Our starting design is a 70-residue helical minibinder set against CTP synthase from Bifidobacterium, or possibly one domain of it. Every structure and every effect on binding here is computed, and none has been measured.

Target sequence: MSENGGESLARAVMIEAGFEVPQLQRVFVDPRNPREWYRVDFVWAFPGGYTVVAEYDGMAKYVNPTMTGRRTIQAVVNQQSERERKLYAWGVSKIVRIGYDDVVRRQPLIDKLDDAGIPRGV

Starting design: QLFEDLEDLTEEDIEEIARKNKRARRYAAGFRWLKREARKAEEAGDEERLEKLRARFRKMREEYLALLAQ

Backbone model:
């Protein structure tokens, strides 16, 4: 499943389950270096500073070759860990990773968002 | 009268807030997070973080009370 397709299906699950509508494609910026930033798929920002980010698993994409054409599983894991460390440093409270199974099976995504405390109607 | 300090906030208080309406439910999410973080900071002995959480709580409580007065 493409990343755009997975993101779209994740949003559909959120809507159908009645979750509060997230902000889409929000940019988080390093307050000390505004040239450093990340764009994330979904954000809920609650009173008191509780900020939840959800992203469709970017690690499901295979990393494109660098100029050397070499990449390891450890390097990919390290890059994701650094991304998340920076997002936490920039004000994110919780990061929800959305995988292929979460979107296809639906209920696992619902469970993850419930666990994060995202309000929903019904 | 509503709770004055973060240490006085209970799960029952949070659940009552969550049942009021959609806007209050958003505050309930924030209050629940603050309570959870305060417990973690206390267990870690992180007094600096605990004081920051108390400051966030006081501001948030003020905003929530203002919402109720409307």
């Amino acid at each position: 499943m493409s990343e755009n397709g997975g993101e779209s299906l994740a949003r559909a699950v959120m809507i159908e389950a009645g979750f509060e509508v997230p902000q889409l494609q929000r940019v988080f910026v390093d307050p000390r270096n505004p040239r450093e930033w990340y764009r994330v798929d979904f954000v809920w920002a609650f009173p008191g500073g509780y900020t939840v980010v959800a992203e469709y698993d970017g690690m499901a994409k295979y990393v494109n070759p660098t100029m050397t054409g070499r990449r390891t599983i450890q390097a990919v894991v390290n890059q994701q860990s650094e991304r998340e460390r920076k997002l936490y440093a920039w004000g994110v409270s919780k990061i929800v990773r959305i995988g292929y199974d979460d979107v296809v099976r639906r209920q696992p995504l619902i469970d993850k968002l419930d666990d994060a405390g995202i309000p929903r109607g019904v | 009268q509503l709770f004055e300090d973060l240490e006085d906030l209970t799960e029952e208080d949070i659940e009552e807030i969550a049942r009021k309406n959609k806007r209050a439910r958003r505050y309930a999410a924030g209050f629940r997070w603050l309570k959870r973080e305060a417990r973690k900071a206390e267990e870690a002995g992180d007094e600096e973080r605990l004081e920051k959480l108390r400051a966030r709580f006081r501001k948030m409580r003020e905003e929530y009370l203002a919402l109720l007065a409307q």

The binder's second helix lies across a stretch of the target where two strands are joined by a turn at Pro47 and Gly48. From that helix, Arg26 reaches the target's Glu20, Ala45, Phe46 and Pro47. Arg25 meets the target's Pro119, Tyr27 its Pro47, Ala29 its Phe46, and Trp33 its Tyr50 and Ser93. From the third helix, Met60 rests against the turn. Each variant is made from the running best and compared with it, beginning with this design. Mutations are always in the binder.

What happens to predicted affinity with Gln1Ser, at the start of the chain, where the glutamine has no lasting contact with the target? It holds steady. Serine makes no lasting contact either, so the exchange of polar side chains probably goes unnoticed at the interface. The starting design remains the running best.

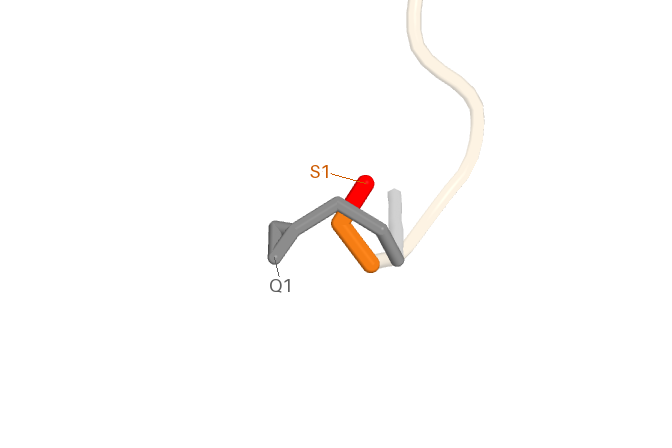
Gln1Ser, with the old side chain in gray and the new in orange; target residues, blue in these close-ups, are too distant to appear. Dashes in these pictures mark polar contacts in a single prediction; the description keeps to bonds found in a majority of the models.

How does Ala29Val change binding, given that this second-helix alanine touches the target's Phe46? It is predicted to boost binding greatly. Valine keeps Phe46 and also reaches the target's Tyr50 and Pro119. Its branched, nonpolar side chain likely fills a space among these rings that alanine's methyl group leaves open, burying more hydrophobic surface. This variant becomes the running best.

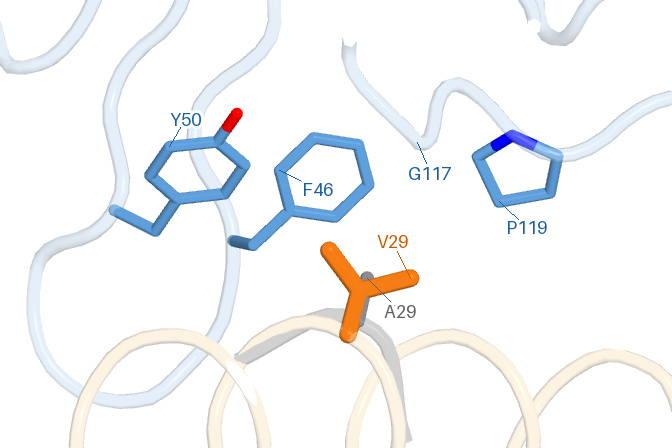
Ala29Val with the target's Phe46, Tyr50, Gly117 and Pro119.

Is Arg25Gly worth synthesizing for tighter binding, when the arginine lies against the target's Pro119 and now also hydrogen-bonds to the backbone of its Arg120? No, it is predicted to bind far worse. Glycine holds neither contact. It also makes a helix more flexible, so the cost may come from loosening the main binding helix as well as from removing the side chain. We keep the arginine.

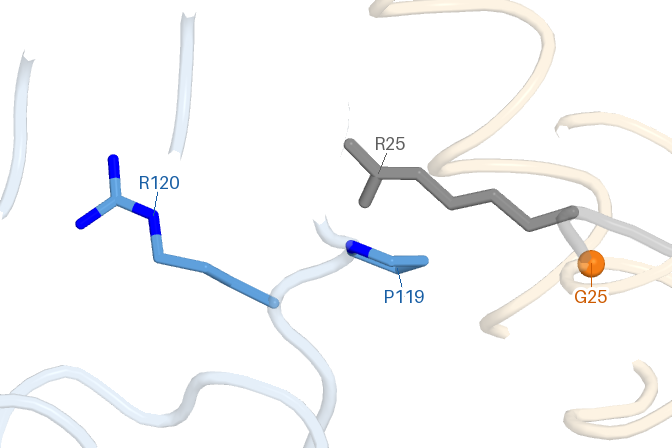
Arg25Gly with the target's Pro119 and Arg120.

Does Arg25His, replacing that same link to Pro119 and Arg120, tend to improve or spoil binding? In the prediction it seems to do neither. Histidine stays against Pro119 but gives up the hydrogen bond, which suggests that this bond contributes little. The running best is unchanged.

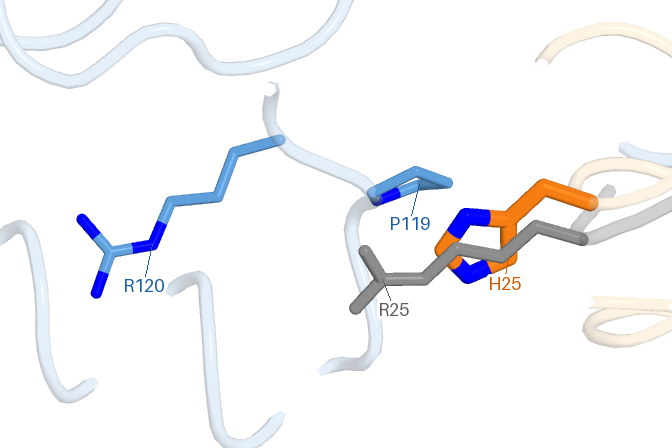
Arg25His with the target's Pro119 and Arg120.

Where does predicted affinity go with Arg26His? The arginine lies along the target's Glu20, Phe46 and Pro47, forms a salt bridge with Glu20 and hydrogen-bonds to the backbone of Ala45. Predicted affinity falls. Histidine still touches Glu20, Phe46 and Pro47, and hydrogen-bonds to Glu20, but the salt bridge and the bond to Ala45 are gone. Shorter and mostly uncharged, it probably cannot serve the carboxylate and the backbone together. Arg26 stays.

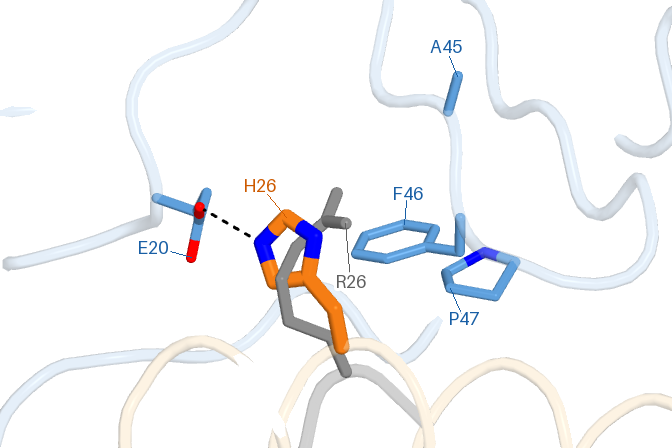
Arg26His with the target's Glu20, Ala45, Phe46 and Pro47.

What does Leu34Pro do to binding, where the second-helix leucine only grazes the target's Gly48? It erodes predicted binding severely. Proline has no lasting contact, and the binder's neighboring Trp33 loses a contact it had made with the target's Gly49. Proline lacks the amide hydrogen that a helix needs, so it likely distorts the segment carrying the tryptophan. The leucine is retained.

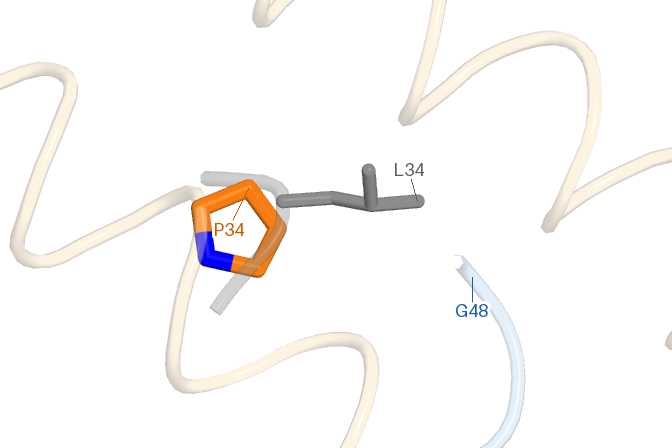
Leu34Pro with the target's Gly48.

Would Arg25Asn be worth making, with the arginine's contact at the target's Pro119 and its bond to Arg120 at stake? Probably not, since predicted binding looks unchanged. Asparagine only brushes Pro119 and lacks the hydrogen bond. If so little contact is enough, glycine's large penalty is more plausibly a matter of helix stability than of lost contacts. The running best stands.

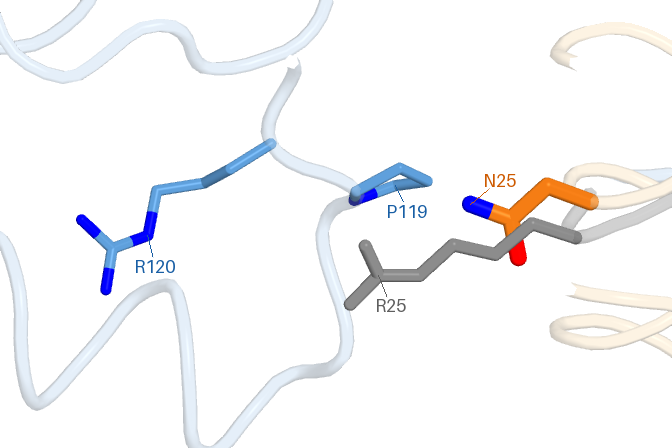
Arg25Asn with the target's Pro119 and Arg120.

Does Ala38Met help or harm, farther along the second helix, where alanine makes no sustained contact with the target? It is predicted to do neither. Methionine finds no partner despite its length, and added hydrophobic surface presumably offers nothing when the target is out of reach. We leave the alanine in place.

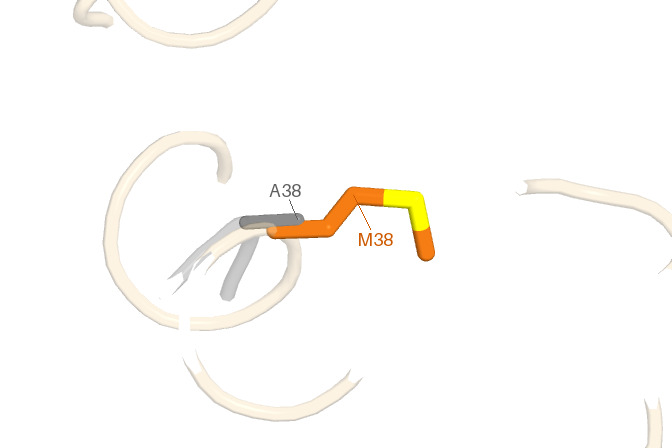
Ala38Met, with no target residue near enough to draw.

How does predicted affinity respond to Arg56Met, in the third helix, where the arginine hydrogen-bonds to the backbone of the target's Gly48? It stays about level. Methionine rests against Gly48 in place of bonding to it. Either the two interactions are of similar value or neither matters much. The mutation is not carried forward.

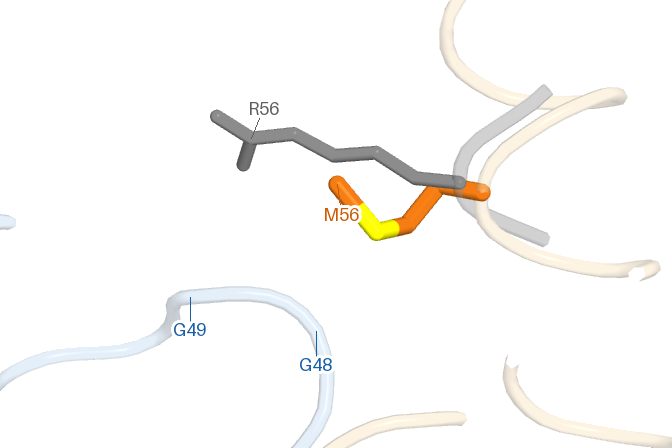
Arg56Met with the target's Gly48 and Gly49.

What is the effect on binding of Arg25Lys, again replacing the side chain that touches the target's Pro119 and bonds to the Arg120 backbone? It leaves predicted binding as it is. Lysine, also long and positively charged, preserves both interactions. The binder's Lys22 gains a contact with the target's Val122, to no evident benefit. The running best keeps Arg25.

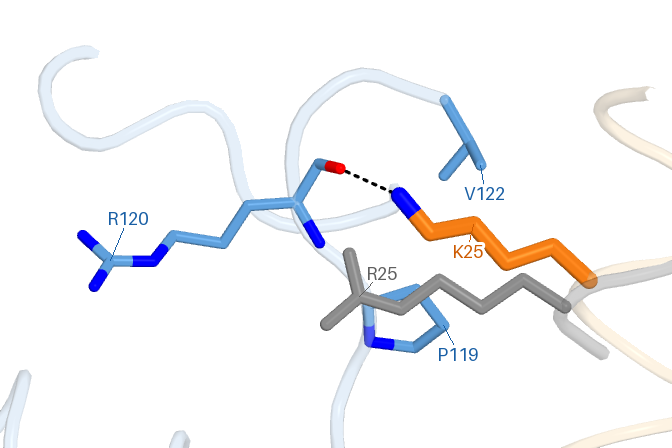
Arg25Lys with the target's Pro119, Arg120 and Val122.

Should we synthesize Gly30Pro, at a second-helix glycine that makes only glancing contact with the target's Pro47? No, the prediction is that it binds worse. Proline meets the target's Phe46 and Tyr50, and the interface rearranges. The binder's Arg36 gains a hydrogen bond to the backbone of the target's Asp115, and the binder's Arg56 gains bonds to Ser93 and the backbone of Gly49. Meanwhile Arg25 loses its contact with the target's Pro119, Arg26 with Glu20, and Trp33 with Gly49. The ring probably crowds the target or bends the helix, shifting the binder at a cost the new bonds cannot repay. Glycine stays.

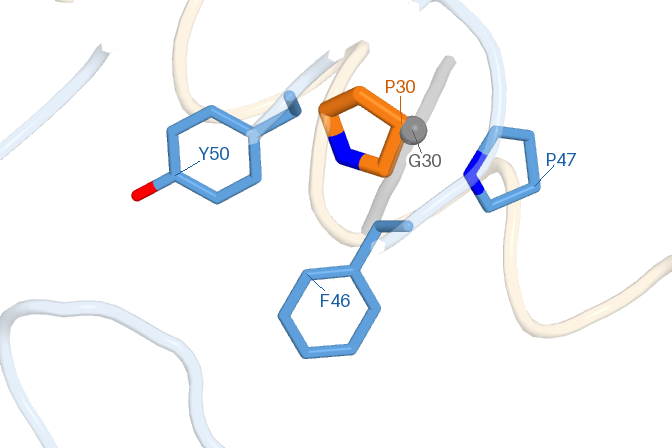
Gly30Pro with the target's Phe46, Pro47 and Tyr50.

Is Trp33Met likely to improve or spoil binding, given that the tryptophan covers the target's Gly49, Tyr50 and Ser93? It is predicted to spoil it badly. Methionine retains only Tyr50. It is hydrophobic too, but a narrow, flexible chain apparently cannot replace the broad, flat indole that spans this surface. We keep the tryptophan.

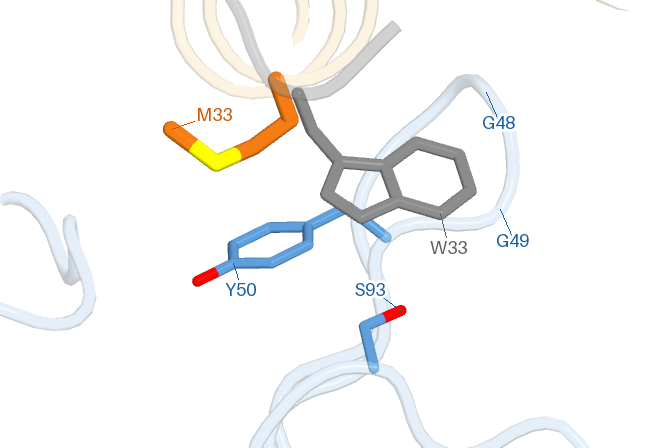
Trp33Met with the target's Gly48, Gly49, Tyr50 and Ser93.

What change in predicted affinity follows Met60Ala, where the third-helix methionine presses against the target's Pro47 and Gly48? Predicted affinity rises. Alanine keeps Pro47 and lets go of Gly48, so the contacts alone do not explain the gain. Perhaps the smaller side chain lets the turn settle more comfortably against the binder, and alanine also suits a helix well. This variant, carrying Val29 and Ala60, becomes the running best.

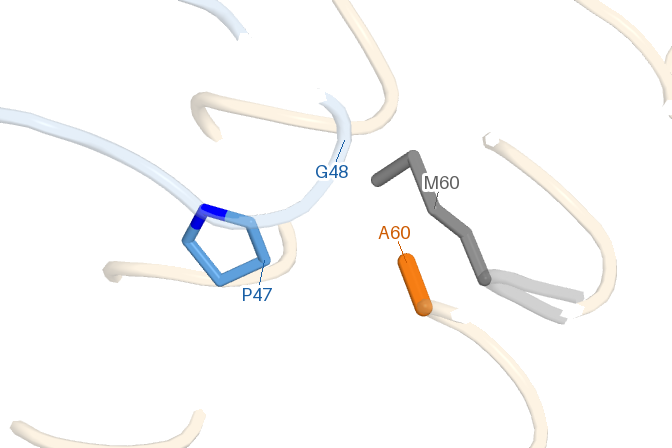
Met60Ala with the target's Pro47 and Gly48.

How does Gly30Gln affect binding, with the glycine now lightly touching the target's Phe46 and Pro47? It is predicted to erode binding sharply. The binder can no longer be placed on the target with confidence, so there are no new contacts to trust. Glutamine is comfortable in helices, which points to crowding: as the proline result also suggests, there seems to be little room for a side chain here. Gly30 is retained.

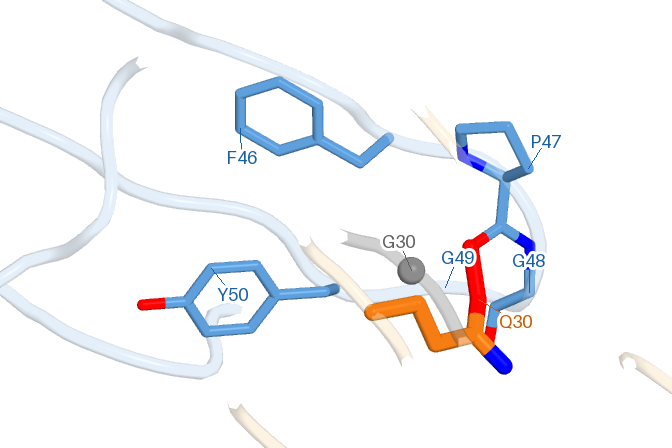
Gly30Gln with the target's Phe46, Pro47, Gly48, Gly49 and Tyr50.

Is Arg25Lys worth making now that Ala60 is present, with the arginine still touching the target's Pro119 and bonding to the Arg120 backbone? Probably not, as predicted binding again looks unchanged. Lysine reproduces both interactions, so the two basic residues appear interchangeable in either setting. The running best stays as it is.

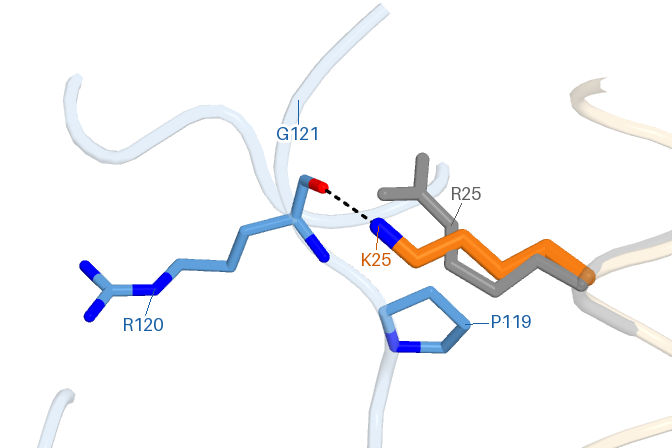
Arg25Lys with the target's Pro119, Arg120 and Gly121.

Where the second-helix tyrosine leans on the target's Pro47, would Tyr27Phe tend to tighten or loosen the binder's hold? Neither, according to the prediction. Phenylalanine holds the same contact, suggesting that the ring supplies it and the hydroxyl adds little. We keep the tyrosine.

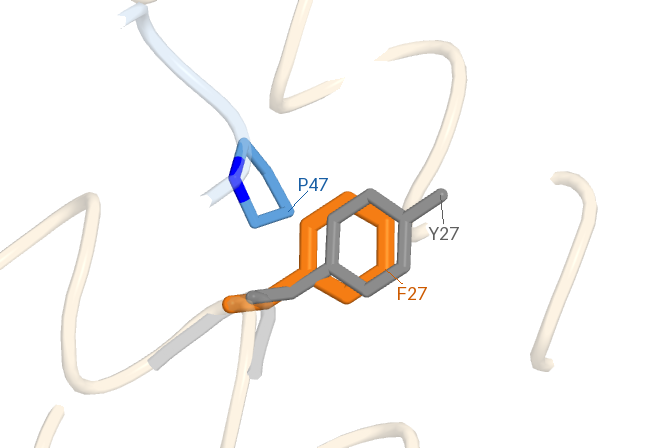
Tyr27Phe with the target's Pro47.

What becomes of predicted affinity if Tyr27His replaces that same ring against Pro47? It holds about steady. Histidine also rests on the proline, so a smaller, more polar ring seems to be enough. The running best is unaltered.

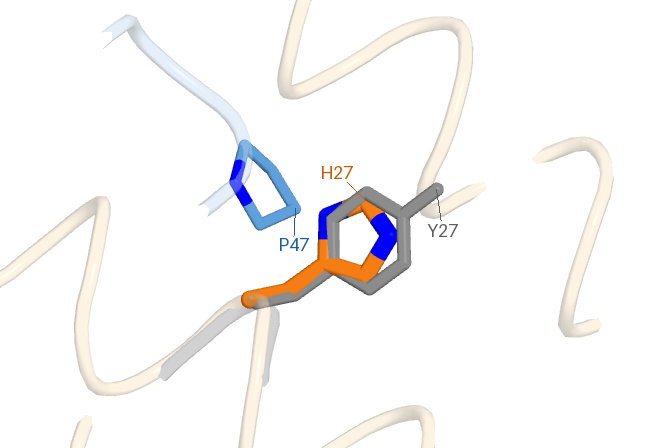
Tyr27His with the target's Pro47.

How does Arg56His alter binding, with the arginine lying against the target's Gly48 in the running best? It leaves predicted binding much the same. Histidine touches Gly48 too, as methionine did earlier, so this contact appears to need no particular charge or shape. The mutation is not adopted.

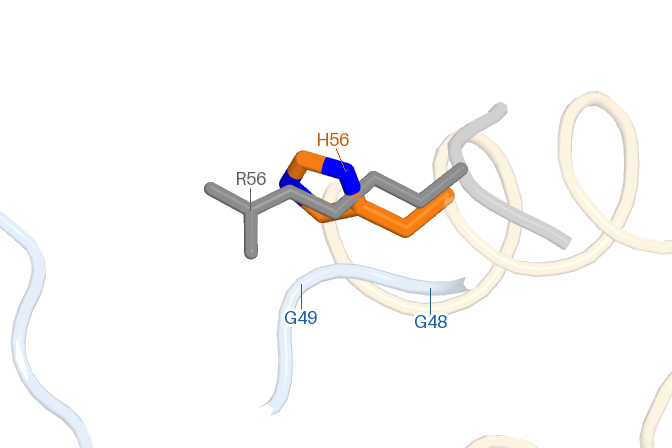
Arg56His with the target's Gly48 and Gly49.

The best design overall carries Ala29Val and Met60Ala. Its modelled interface is a confident one, and it is predicted to bind far better than the starting design.

Final design: QLFEDLEDLTEEDIEEIARKNKRARRYAVGFRWLKREARKAEEAGDEERLEKLRARFRKAREEYLALLAQ

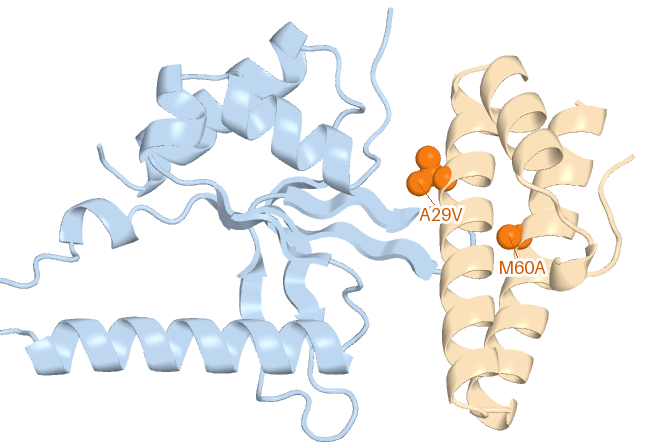
The final complex, with the target in pale blue, the binder in pale orange and the side chains changed from the start as orange spheres.

What, then, does this target want from a binder? The predictions favor an intact helix across the target's Phe46 to Tyr50 stretch, anchored by binder positions 26, 29 and 33. Position 26 does best with arginine, which can pair with the target's Glu20 while reaching the Ala45 backbone. Position 29 prefers a compact hydrophobic side chain, valine over alanine, among the target's Phe46, Tyr50 and Pro119. Position 33 wants the broad ring of tryptophan over the target's Gly49, Tyr50 and Ser93. Near the target's Pro47, small residues are favored, with glycine at binder position 30 and alanine at 60.

Other binder positions are more forgiving in the predictions. Position 25 accepts arginine, lysine, histidine or asparagine, position 27 accepts each aromatic ring tried, and position 56 accepts arginine, methionine or histidine. The mutations tried away from the interface bring no predicted gain. The changes to avoid are proline within the binding helix, glycine at 25, added bulk at 30, and trading Arg26 or Trp33 for a side chain that covers less of the target.